The target is a DUF1871 domain-containing protein from Domibacillus.

Target sequence: MNETAQLNFALADVLQAFDPYKAGEGFYETEMADAIFAVHQQEDAVQLAAEIRRIYEHSFDEPMPGGNPIKLAETLLVIKNNSSCSL

Starting antibody Fv, numbered sequentially along each chain: VH: QVQLVQSGAEVKKPGASVKVSCKASGYTFTDFVIHWVRQAPGQGLEWMGYIIPESGETKYNEKFKGKATMTSDTSASTAYMELSSLRSDDTAVYYCARRDASSKRFFGYWGQGTTVTVSS VL: DIVMTQSPSTLSASVGDRVTITCKASQSVDDRVAWYQQKPGKAPKLLISDATTLQSGVPSRFSGSGSGTEFTLTISSLQPDDFATYFCQQLTNGTSTFGQGTKLEIK

Folding the sequences together gives this model.
């Protein structure tokens, strides 16, 4: 499995636990895919959190419970940044 | 089971106010938005707005701004909608509704409705 | 506001018939349309979400199709329990509008 695939699996593992709408496991497959794409496009946790909120709110058409997911975004960026640091 | 149980029918005079309640059970009340929908006699459905029980934050259909006030009491798992300065064309059945988890955005759970009649 | 226009307003049909109800949006709503069944004195019941997704417990004779501006609800073989009024709903940007309803009467 290449490094990008390993990274995406690690990101998905974190995102699987994120259930802001209490919809349950398996109801966020599209949102998780879009969030993973956003992680690859974003370097800033505040911008990433806003994009993740936008993705989920677009699907549910209700404000995201708990507001901007800053802690989630920080965790995802740490995972991405660690995958590129091979010393 | 998710249930939304509303307060009973109300008969009011023009100019009065009414407060309709919607008691939630079978789930954690603060986890879901509560929507309000009205249906005038023999008419279609009309979305009025929602309340977020966790924060108290609301969004109103512009038509009902100044007419409707939505609140909630998280300790009682109950949402409220107050209608002020009642007129005869406020006569309708008022429903509370909640998103079904599997539908993501559409209303899978409804209260039984509260009939509000405004007559002189 | 996005206007949802249903047709027909009233439909008479017999048990066993295939019936189709159409909903037209005044602008594109992608697939963000639901269909509800309402019987007299009862709250609406969600049948179809996101244009085509059949809700749990809804008979398979119900189906939905469409995207963009035109949507249909189909009952493949009408049963006596299907006598009701049907509404479409759009929900976009956190706001919602409903169609005016289609009353399905058994001939």
């Amino acid at each position: 499995m290449n490094e990008t695939a390993q990274l995406n699996f690690a990101l998905a593992d974190v995102l699987q636990a994120f259930d802001p709408y209490k919809a349950g496991e398996g109801f966020y497959e599209t949102e998780m895919a879009d969030a993973i794409f956003a992680v690859h496009q974003q370097e800033d946790a505040v911008q990433l959190a806003a994009e993740i909120r936008r993705i989920y709110e677009h699907s549910f058409d209700e404000p995201m419970p708990g507001g901007n997911p800053i802690k989630l975004a920080e965790t995802l960026l740490v995972i991405k940044n660690n995958s590129s640091c091979s010393l | 089971q998710v249930q939304l149980v509303q307060s009973g029918a109300e008969v009011k005079k023009p100019g009065a106010s009414v407060k309709v309640s919607c008691k939630a059970s079978g789930y954690t009340f603060t986890d879901f938005v509560i929507h309000w929908v009205r249906q005038a006699p023999g008419q279609g459905l009309e979305w009025m707005g929602y309340i977020i029980p966790e924060s108290g934050e609301t969004k109103y259909n512009e038509k009902f701004k100044g007419k409707a006030t939505m609140t909630s009491d998280t300790s009682a798992s109950t949402a409220y909608m107050e209608l002020s300065s009642l007129r005869s064309d406020d006569t309708a059945v008022y429903y509370c509704a909640r998103r079904d988890a599997s539908s993501k955005r559409f209303f899978g759970y409804w209260g039984q409705g509260t009939t509000v009649t405004v007559s002189s | 506001d996005i206007v949802m226009t249903q047709s027909p307003s009233t439909l008479s049909a017999s048990v066993g018939d295939r019936v189709t109800i159409t909903c037209k949006a005044s602008q594109s709503v992608d697939d963000r349309v639901a269909w509800y069944q309402q019987k007299p004195g009862k709250a609406p019941k969600l049948l179809i979400s996101d244009a085509t997704t059949l809700q749990s417990g809804v008979p398979s004779r119900f189906s939905g199709s469409g995207s963009g501006t035109e949507f249909t609800l189909t009952i493949s073989s009408l049963q006596p329990d299907d006598f009701a009024t049907y509404f479409c709903q759009q929900l976009t940007n956190g706001t919602s509008t409903f169609g005016q309803g289609t009353k399905l009467e058994i001939k």

Nothing here has been measured: every structure and every effect on binding is a model's prediction.

## Trial 1: VL T92N

We begin by changing the binder with VL T92N, and the prediction is no net effect on binding. Threonine only grazes target D61, and so does asparagine. Neither polar side chain seems to contribute much, and the starting design remains the running best.

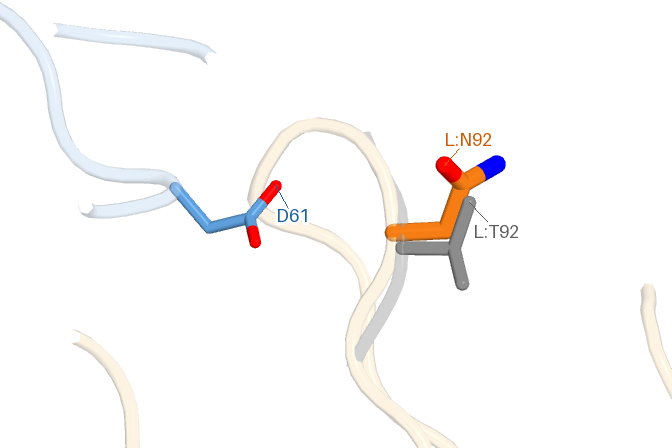
VL T92N beside target D61, with the old side chain gray, the new one orange and target residues blue. Here and below, any dashes link polar atoms that lie close in one sampled model; the description keeps to bonds found in a majority of the models.

## Trial 2: VH V33Y

Given VH V33Y, predicted binding drops. Valine rests against target E62, whereas with tyrosine the binder cannot be placed reliably. The ring may be too large, though we have no dependable new contacts to check.

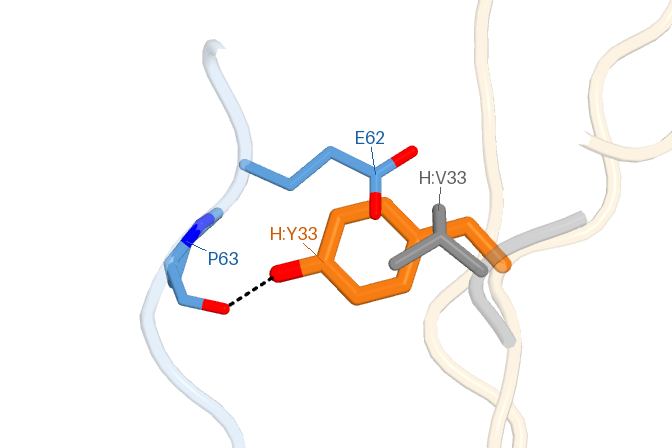
VH V33Y with target E62 and P63.

## Trial 3: VH V33T

In silico, the VH V33T variant's affinity is on par with the running best. Threonine, about the size of valine, still packs against target E62 and adds a hydrogen bond to it. But VH R99 loses its salt bridge to that glutamate, and VH Y50 and R105 lose packing against target P63 and D61, respectively. Gains and losses may cancel, and valine stays.

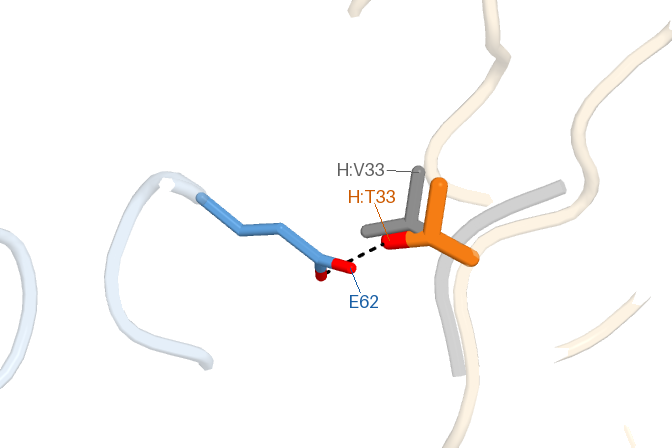
VH V33T beside target E62.

## Trial 4: VH R99D

Next comes the binder carrying VH R99D, predicted to fall far short of the running best. Look at what arginine does: it hydrogen-bonds to the backbone of target Y21, packs against target Y21, F60 and E62, and forms a salt bridge with that glutamate. Aspartate yields no trustworthy pose, plausibly because it lacks the reach and brings a repelling charge.

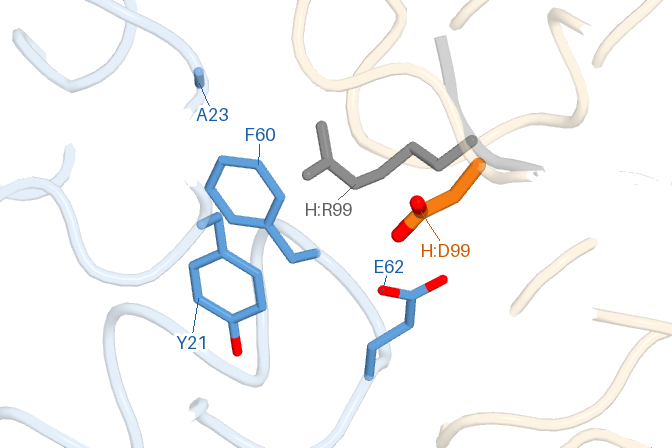
VH R99D laid onto the earlier design's pose, with target Y21, A23, F60 and E62.

## Trial 5: VH R105N

If the binder takes on VH R105N, we expect stronger engagement with the target. Arginine hydrogen-bonds to the backbone of target S59 and meets target D61 through packing and a salt bridge. Asparagine merely brushes target F60 and D61, so the local contacts don't explain the gain. A new salt bridge elsewhere, from VH E57 to target R53, may contribute. We carry this swap forward.

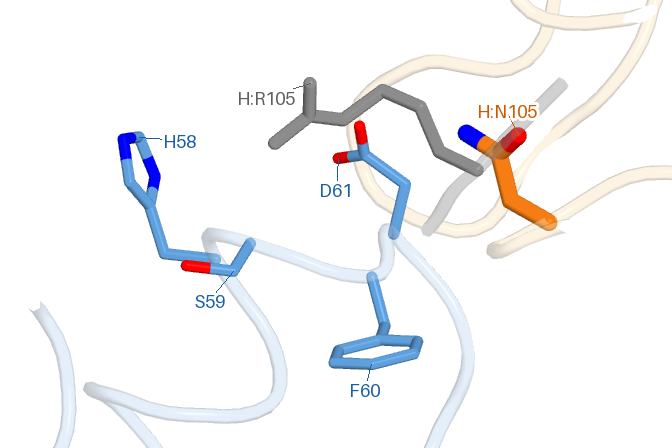
VH R105N with target H58, S59, F60 and D61.

## Trial 6: VH I52W

The swap is now VH I52W, and what follows is weaker predicted binding. Both side chains lie against target P63 and P65. Elsewhere, VH S102 and K104 gain contacts with target F27, and VH N105 with target S59, while VH F32 loses target K22. Perhaps the bulky indole shifts the overall fit unfavorably.

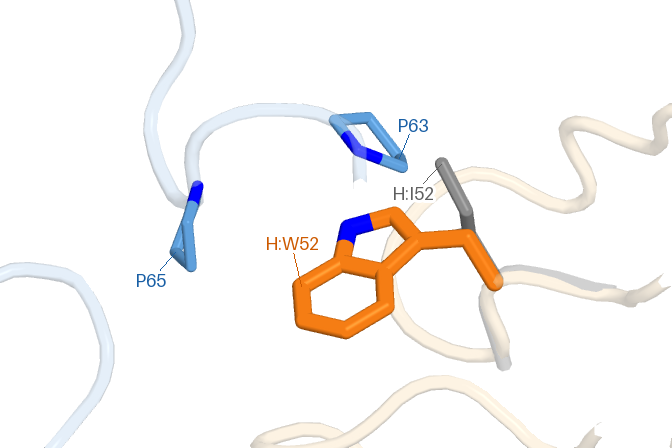
VH I52W with target P63 and P65, the old binder laid onto the new pose.

## Trial 7: VH A101N

With VH A101N, modelled binding stays level. Alanine hardly reaches target K22 and A23, while asparagine hydrogen-bonds to the backbone of that lysine. The bond may only repay the cost of taking an amide out of water, and we keep alanine.

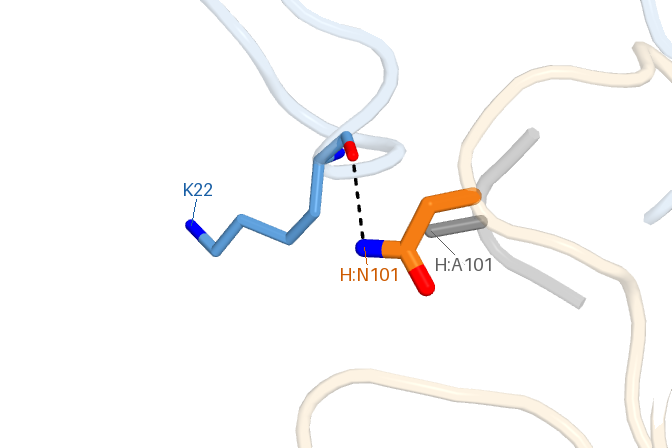
VH A101N beside target K22.

## Trial 8: VH E54D

The computed affinity of VH E54D is about that of the running best. Glutamate skims target P65 and G66, and the shorter aspartate skims only the proline. VH K104 picks up packing against target F27 without evident benefit, and glutamate stays.

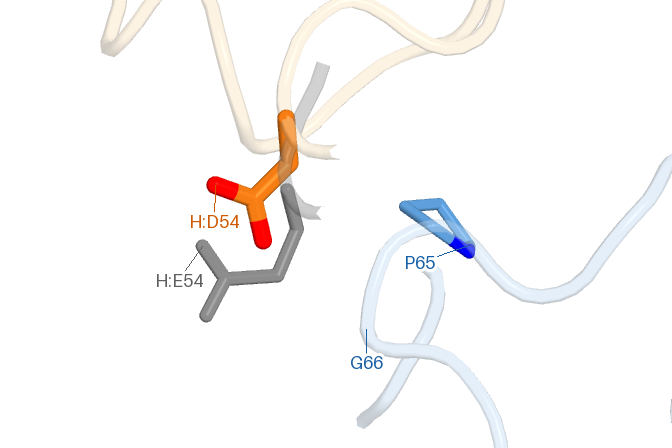
VH E54D with target P65 and G66.

## Trial 9: VH H35N

Here is the binder carrying VH H35N, which in prediction greatly underperforms the running best. Histidine hydrogen-bonds to target E62, and with asparagine no reliable complex emerges. Asparagine can donate hydrogen bonds too, so histidine's reach and geometry probably matter.

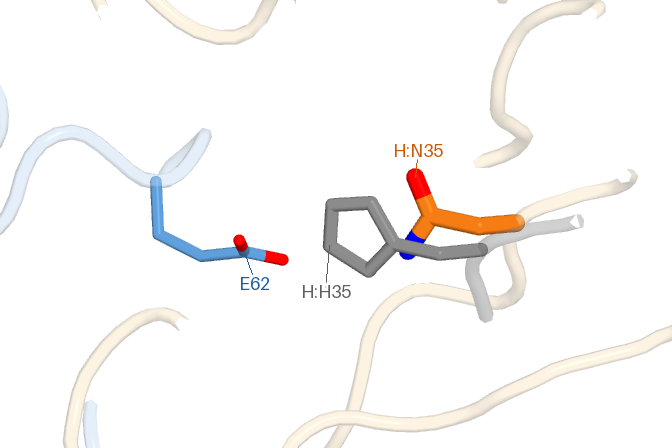
VH H35N beside target E62.

## Trial 10: VH K104S

If the binder takes on VH K104S, we expect impaired engagement. Lysine's long chain lies against target F60, while serine makes no lasting contact. VH D31 gains a salt bridge to target K22, and VH E54 packs against target G66, but these apparently cannot make up for leaving the phenylalanine.

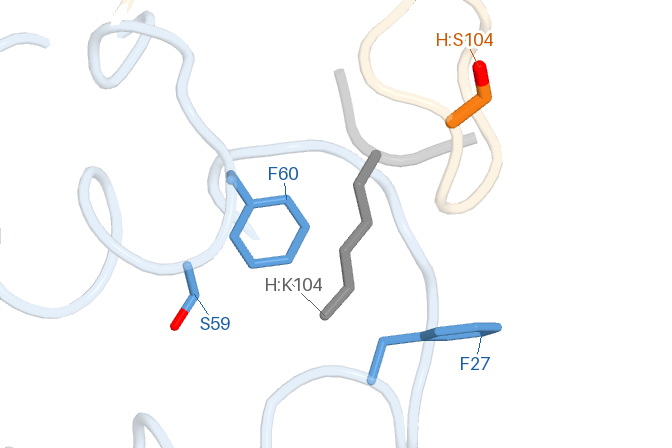
VH K104S with target F27, S59 and F60.

## Trial 11: VH A101D

We change the binder by VH A101D, and predicted binding suffers. Alanine's faint touch on target K22 and A23 gives way to no stable contact, so the acid finds no salt bridge with that lysine. VH R99 also stops packing against target Y21, which may account for the decline.

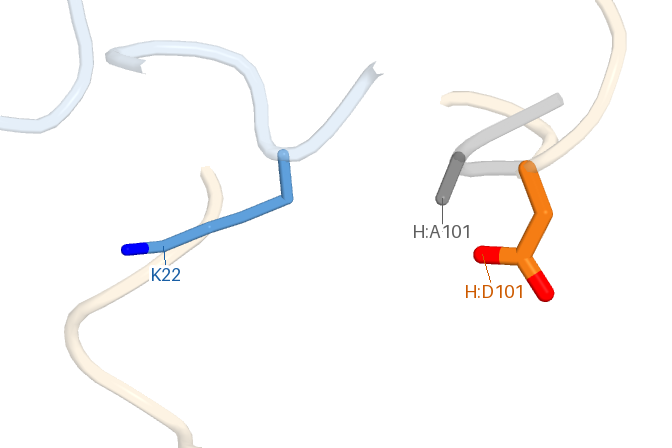
VH A101D beside target K22.

## Trial 12: VH V33T

Given VH V33T on the present running best, predicted binding drops sharply. Valine sits against target E62 and P63, and the threonine variant has no dependable placement. Remember that this swap is neutral in the starting design. Only VH R105N separates the two backgrounds, suggesting that tolerance at one position can depend on another.

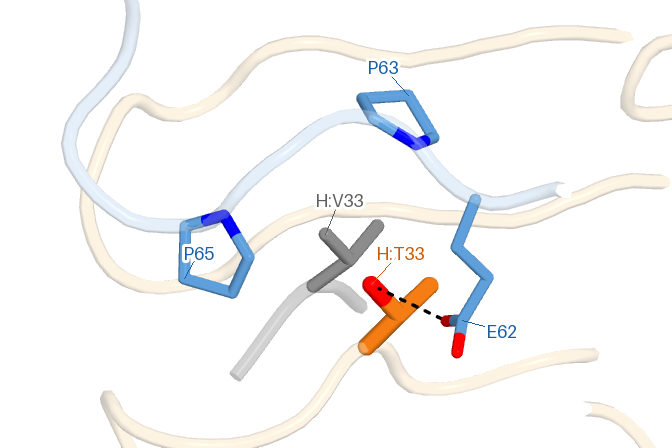
VH V33T with target E62, P63 and P65.

## Trial 13: VH V33Y

In silico, the affinity of VH V33Y falls far below the running best. We give up valine's packing against target E62 and P63 and get no credible pose in return. Crowding is again a reasonable guess.

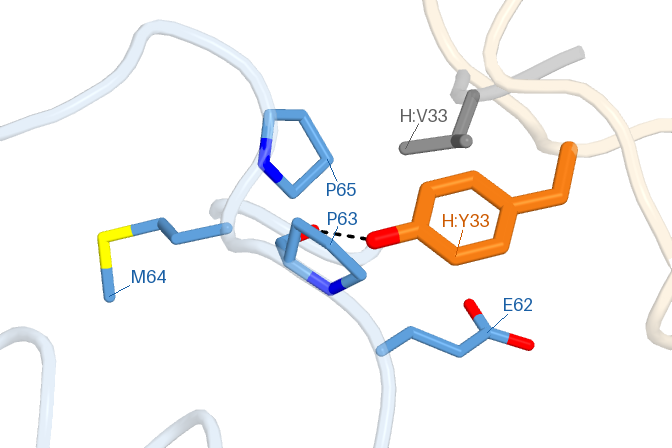
VH V33Y with target E62, P63, M64 and P65.

## Trial 14: VH I52F

Now take the binder carrying VH I52F, which is predicted to outperform the running best. Like isoleucine, phenylalanine packs against target P63 and P65. Nearby, VH E54 gains packing on target P65 and a hydrogen bond to the backbone of target G66, while VH E57 trades its salt bridge with target R53 for packing on target P63.

Aromatic faces suit proline rings, but given the tryptophan result, size seems to matter as well. This swap joins VH R105N in the running best.

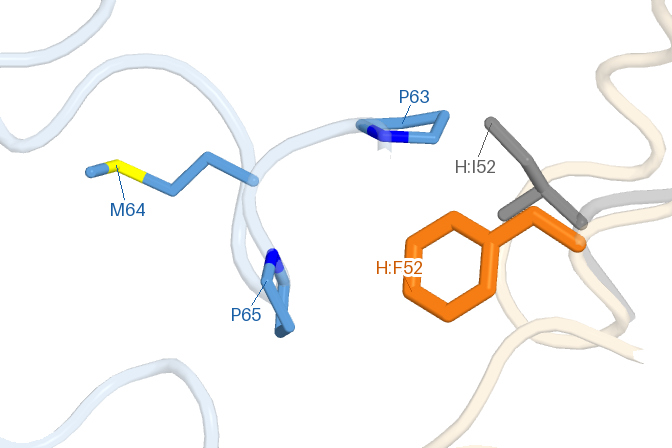
VH I52F with target P63, M64 and P65, the old binder laid onto the new pose.

## Trial 15: VH K104Y

If the binder takes on VH K104Y, we expect enhanced engagement. In this background, lysine hydrogen-bonds to the backbone of target F27, forms a salt bridge with target E31 and rests on target F60. Tyrosine packs against all three plus target S59, and hydrogen-bonds to the glutamate.

Next door, VH N105 gains a hydrogen bond to the backbone of target F60 and packing on target E62, although VL R32 loses its bond to the backbone of target H58. A ring with a polar tip plausibly suits this aromatic and acidic patch. We keep the swap.

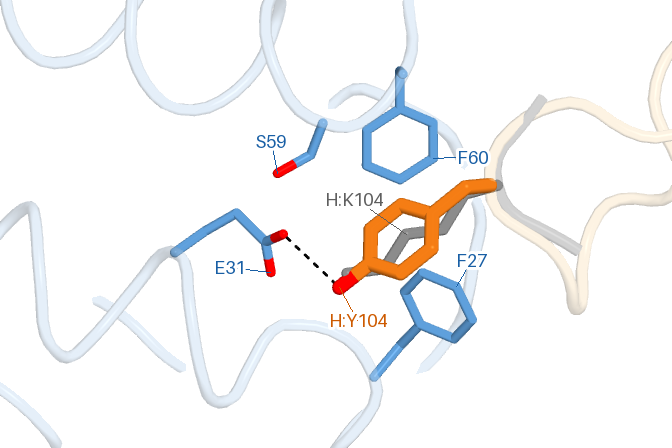
VH K104Y with target F27, E31, S59 and F60.

## Trial 16: VH A101L

The binder is changed by VH A101L, and the predicted result is weaker binding. Where alanine only grazes target K22 and A23, leucine packs against the lysine, and VH D31 gains a salt bridge to it. These added contacts don't explain the loss.

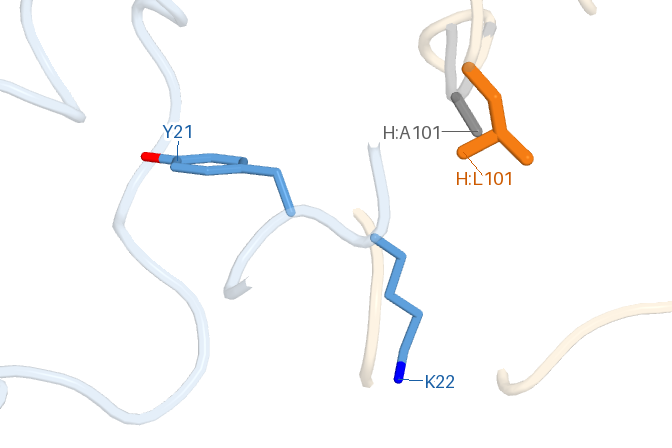
VH A101L with target Y21 and K22.

## Trial 17: VH V33Y

With VH V33Y in this background, computed binding drops steeply. Valine packs against target E62, and tyrosine once more leaves the pose uncertain. The swaps adopted elsewhere do not appear to have made room for it.

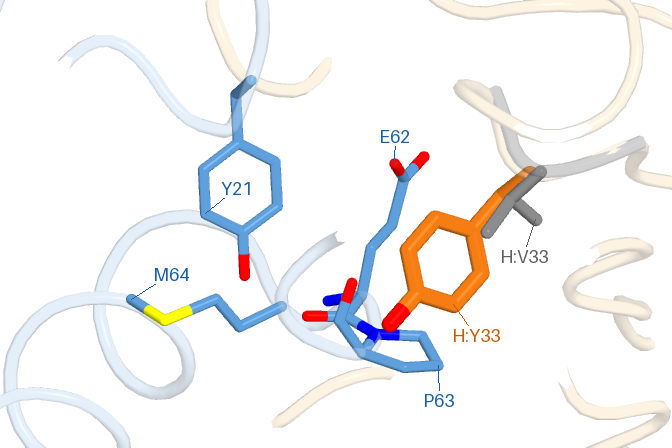
VH V33Y laid onto the earlier design's pose, with target Y21, E62, P63 and M64.

## What this target wants

The overall best design carries VH R105N, I52F and K104Y. It is predicted to bind far better than the start, with moderate confidence in the modelled interface.

Final sequence: VH: QVQLVQSGAEVKKPGASVKVSCKASGYTFTDFVIHWVRQAPGQGLEWMGYIFPESGETKYNEKFKGKATMTSDTSASTAYMELSSLRSDDTAVYYCARRDASSYNFFGYWGQGTTVTVSS VL: DIVMTQSPSTLSASVGDRVTITCKASQSVDDRVAWYQQKPGKAPKLLISDATTLQSGVPSRFSGSGSGTEFTLTISSLQPDDFATYFCQQLTNGTSTFGQGTKLEIK

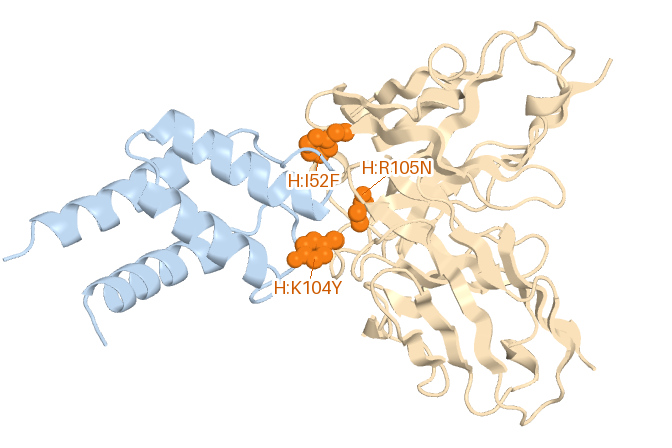
The whole final complex, with the target pale blue, the binder pale orange and side chains that differ from the start as orange spheres.

So what do the predictions favor? Around target E62, they favor a long, positive arginine at VH 99, a hydrogen-bonding histidine at VH 35 and a compact, nonpolar valine at VH 33. Over target P63 and P65, they prefer phenylalanine at VH 52, flanked by VH Y50, E54 and E57.

Against target F27, E31, S59 and F60, they favor tyrosine at VH 104, with a small, neutral asparagine at VH 105 bonding to the target backbone. VH F32 on target K22 rounds out the interface, along with hydrogen bonds from VL R32 to target S59 and VL G94 to target D61, though no swap tests these.

The predictions argue against tyrosine at VH 33, and against threonine there once VH N105 is present. They also disfavor aspartate at VH 99, asparagine at VH 35, tryptophan at VH 52, serine at VH 104, and aspartate or leucine at VH 101, where alanine suffices. An extra contact alone does not promise better predicted binding, so judge each swap by how the whole interface responds.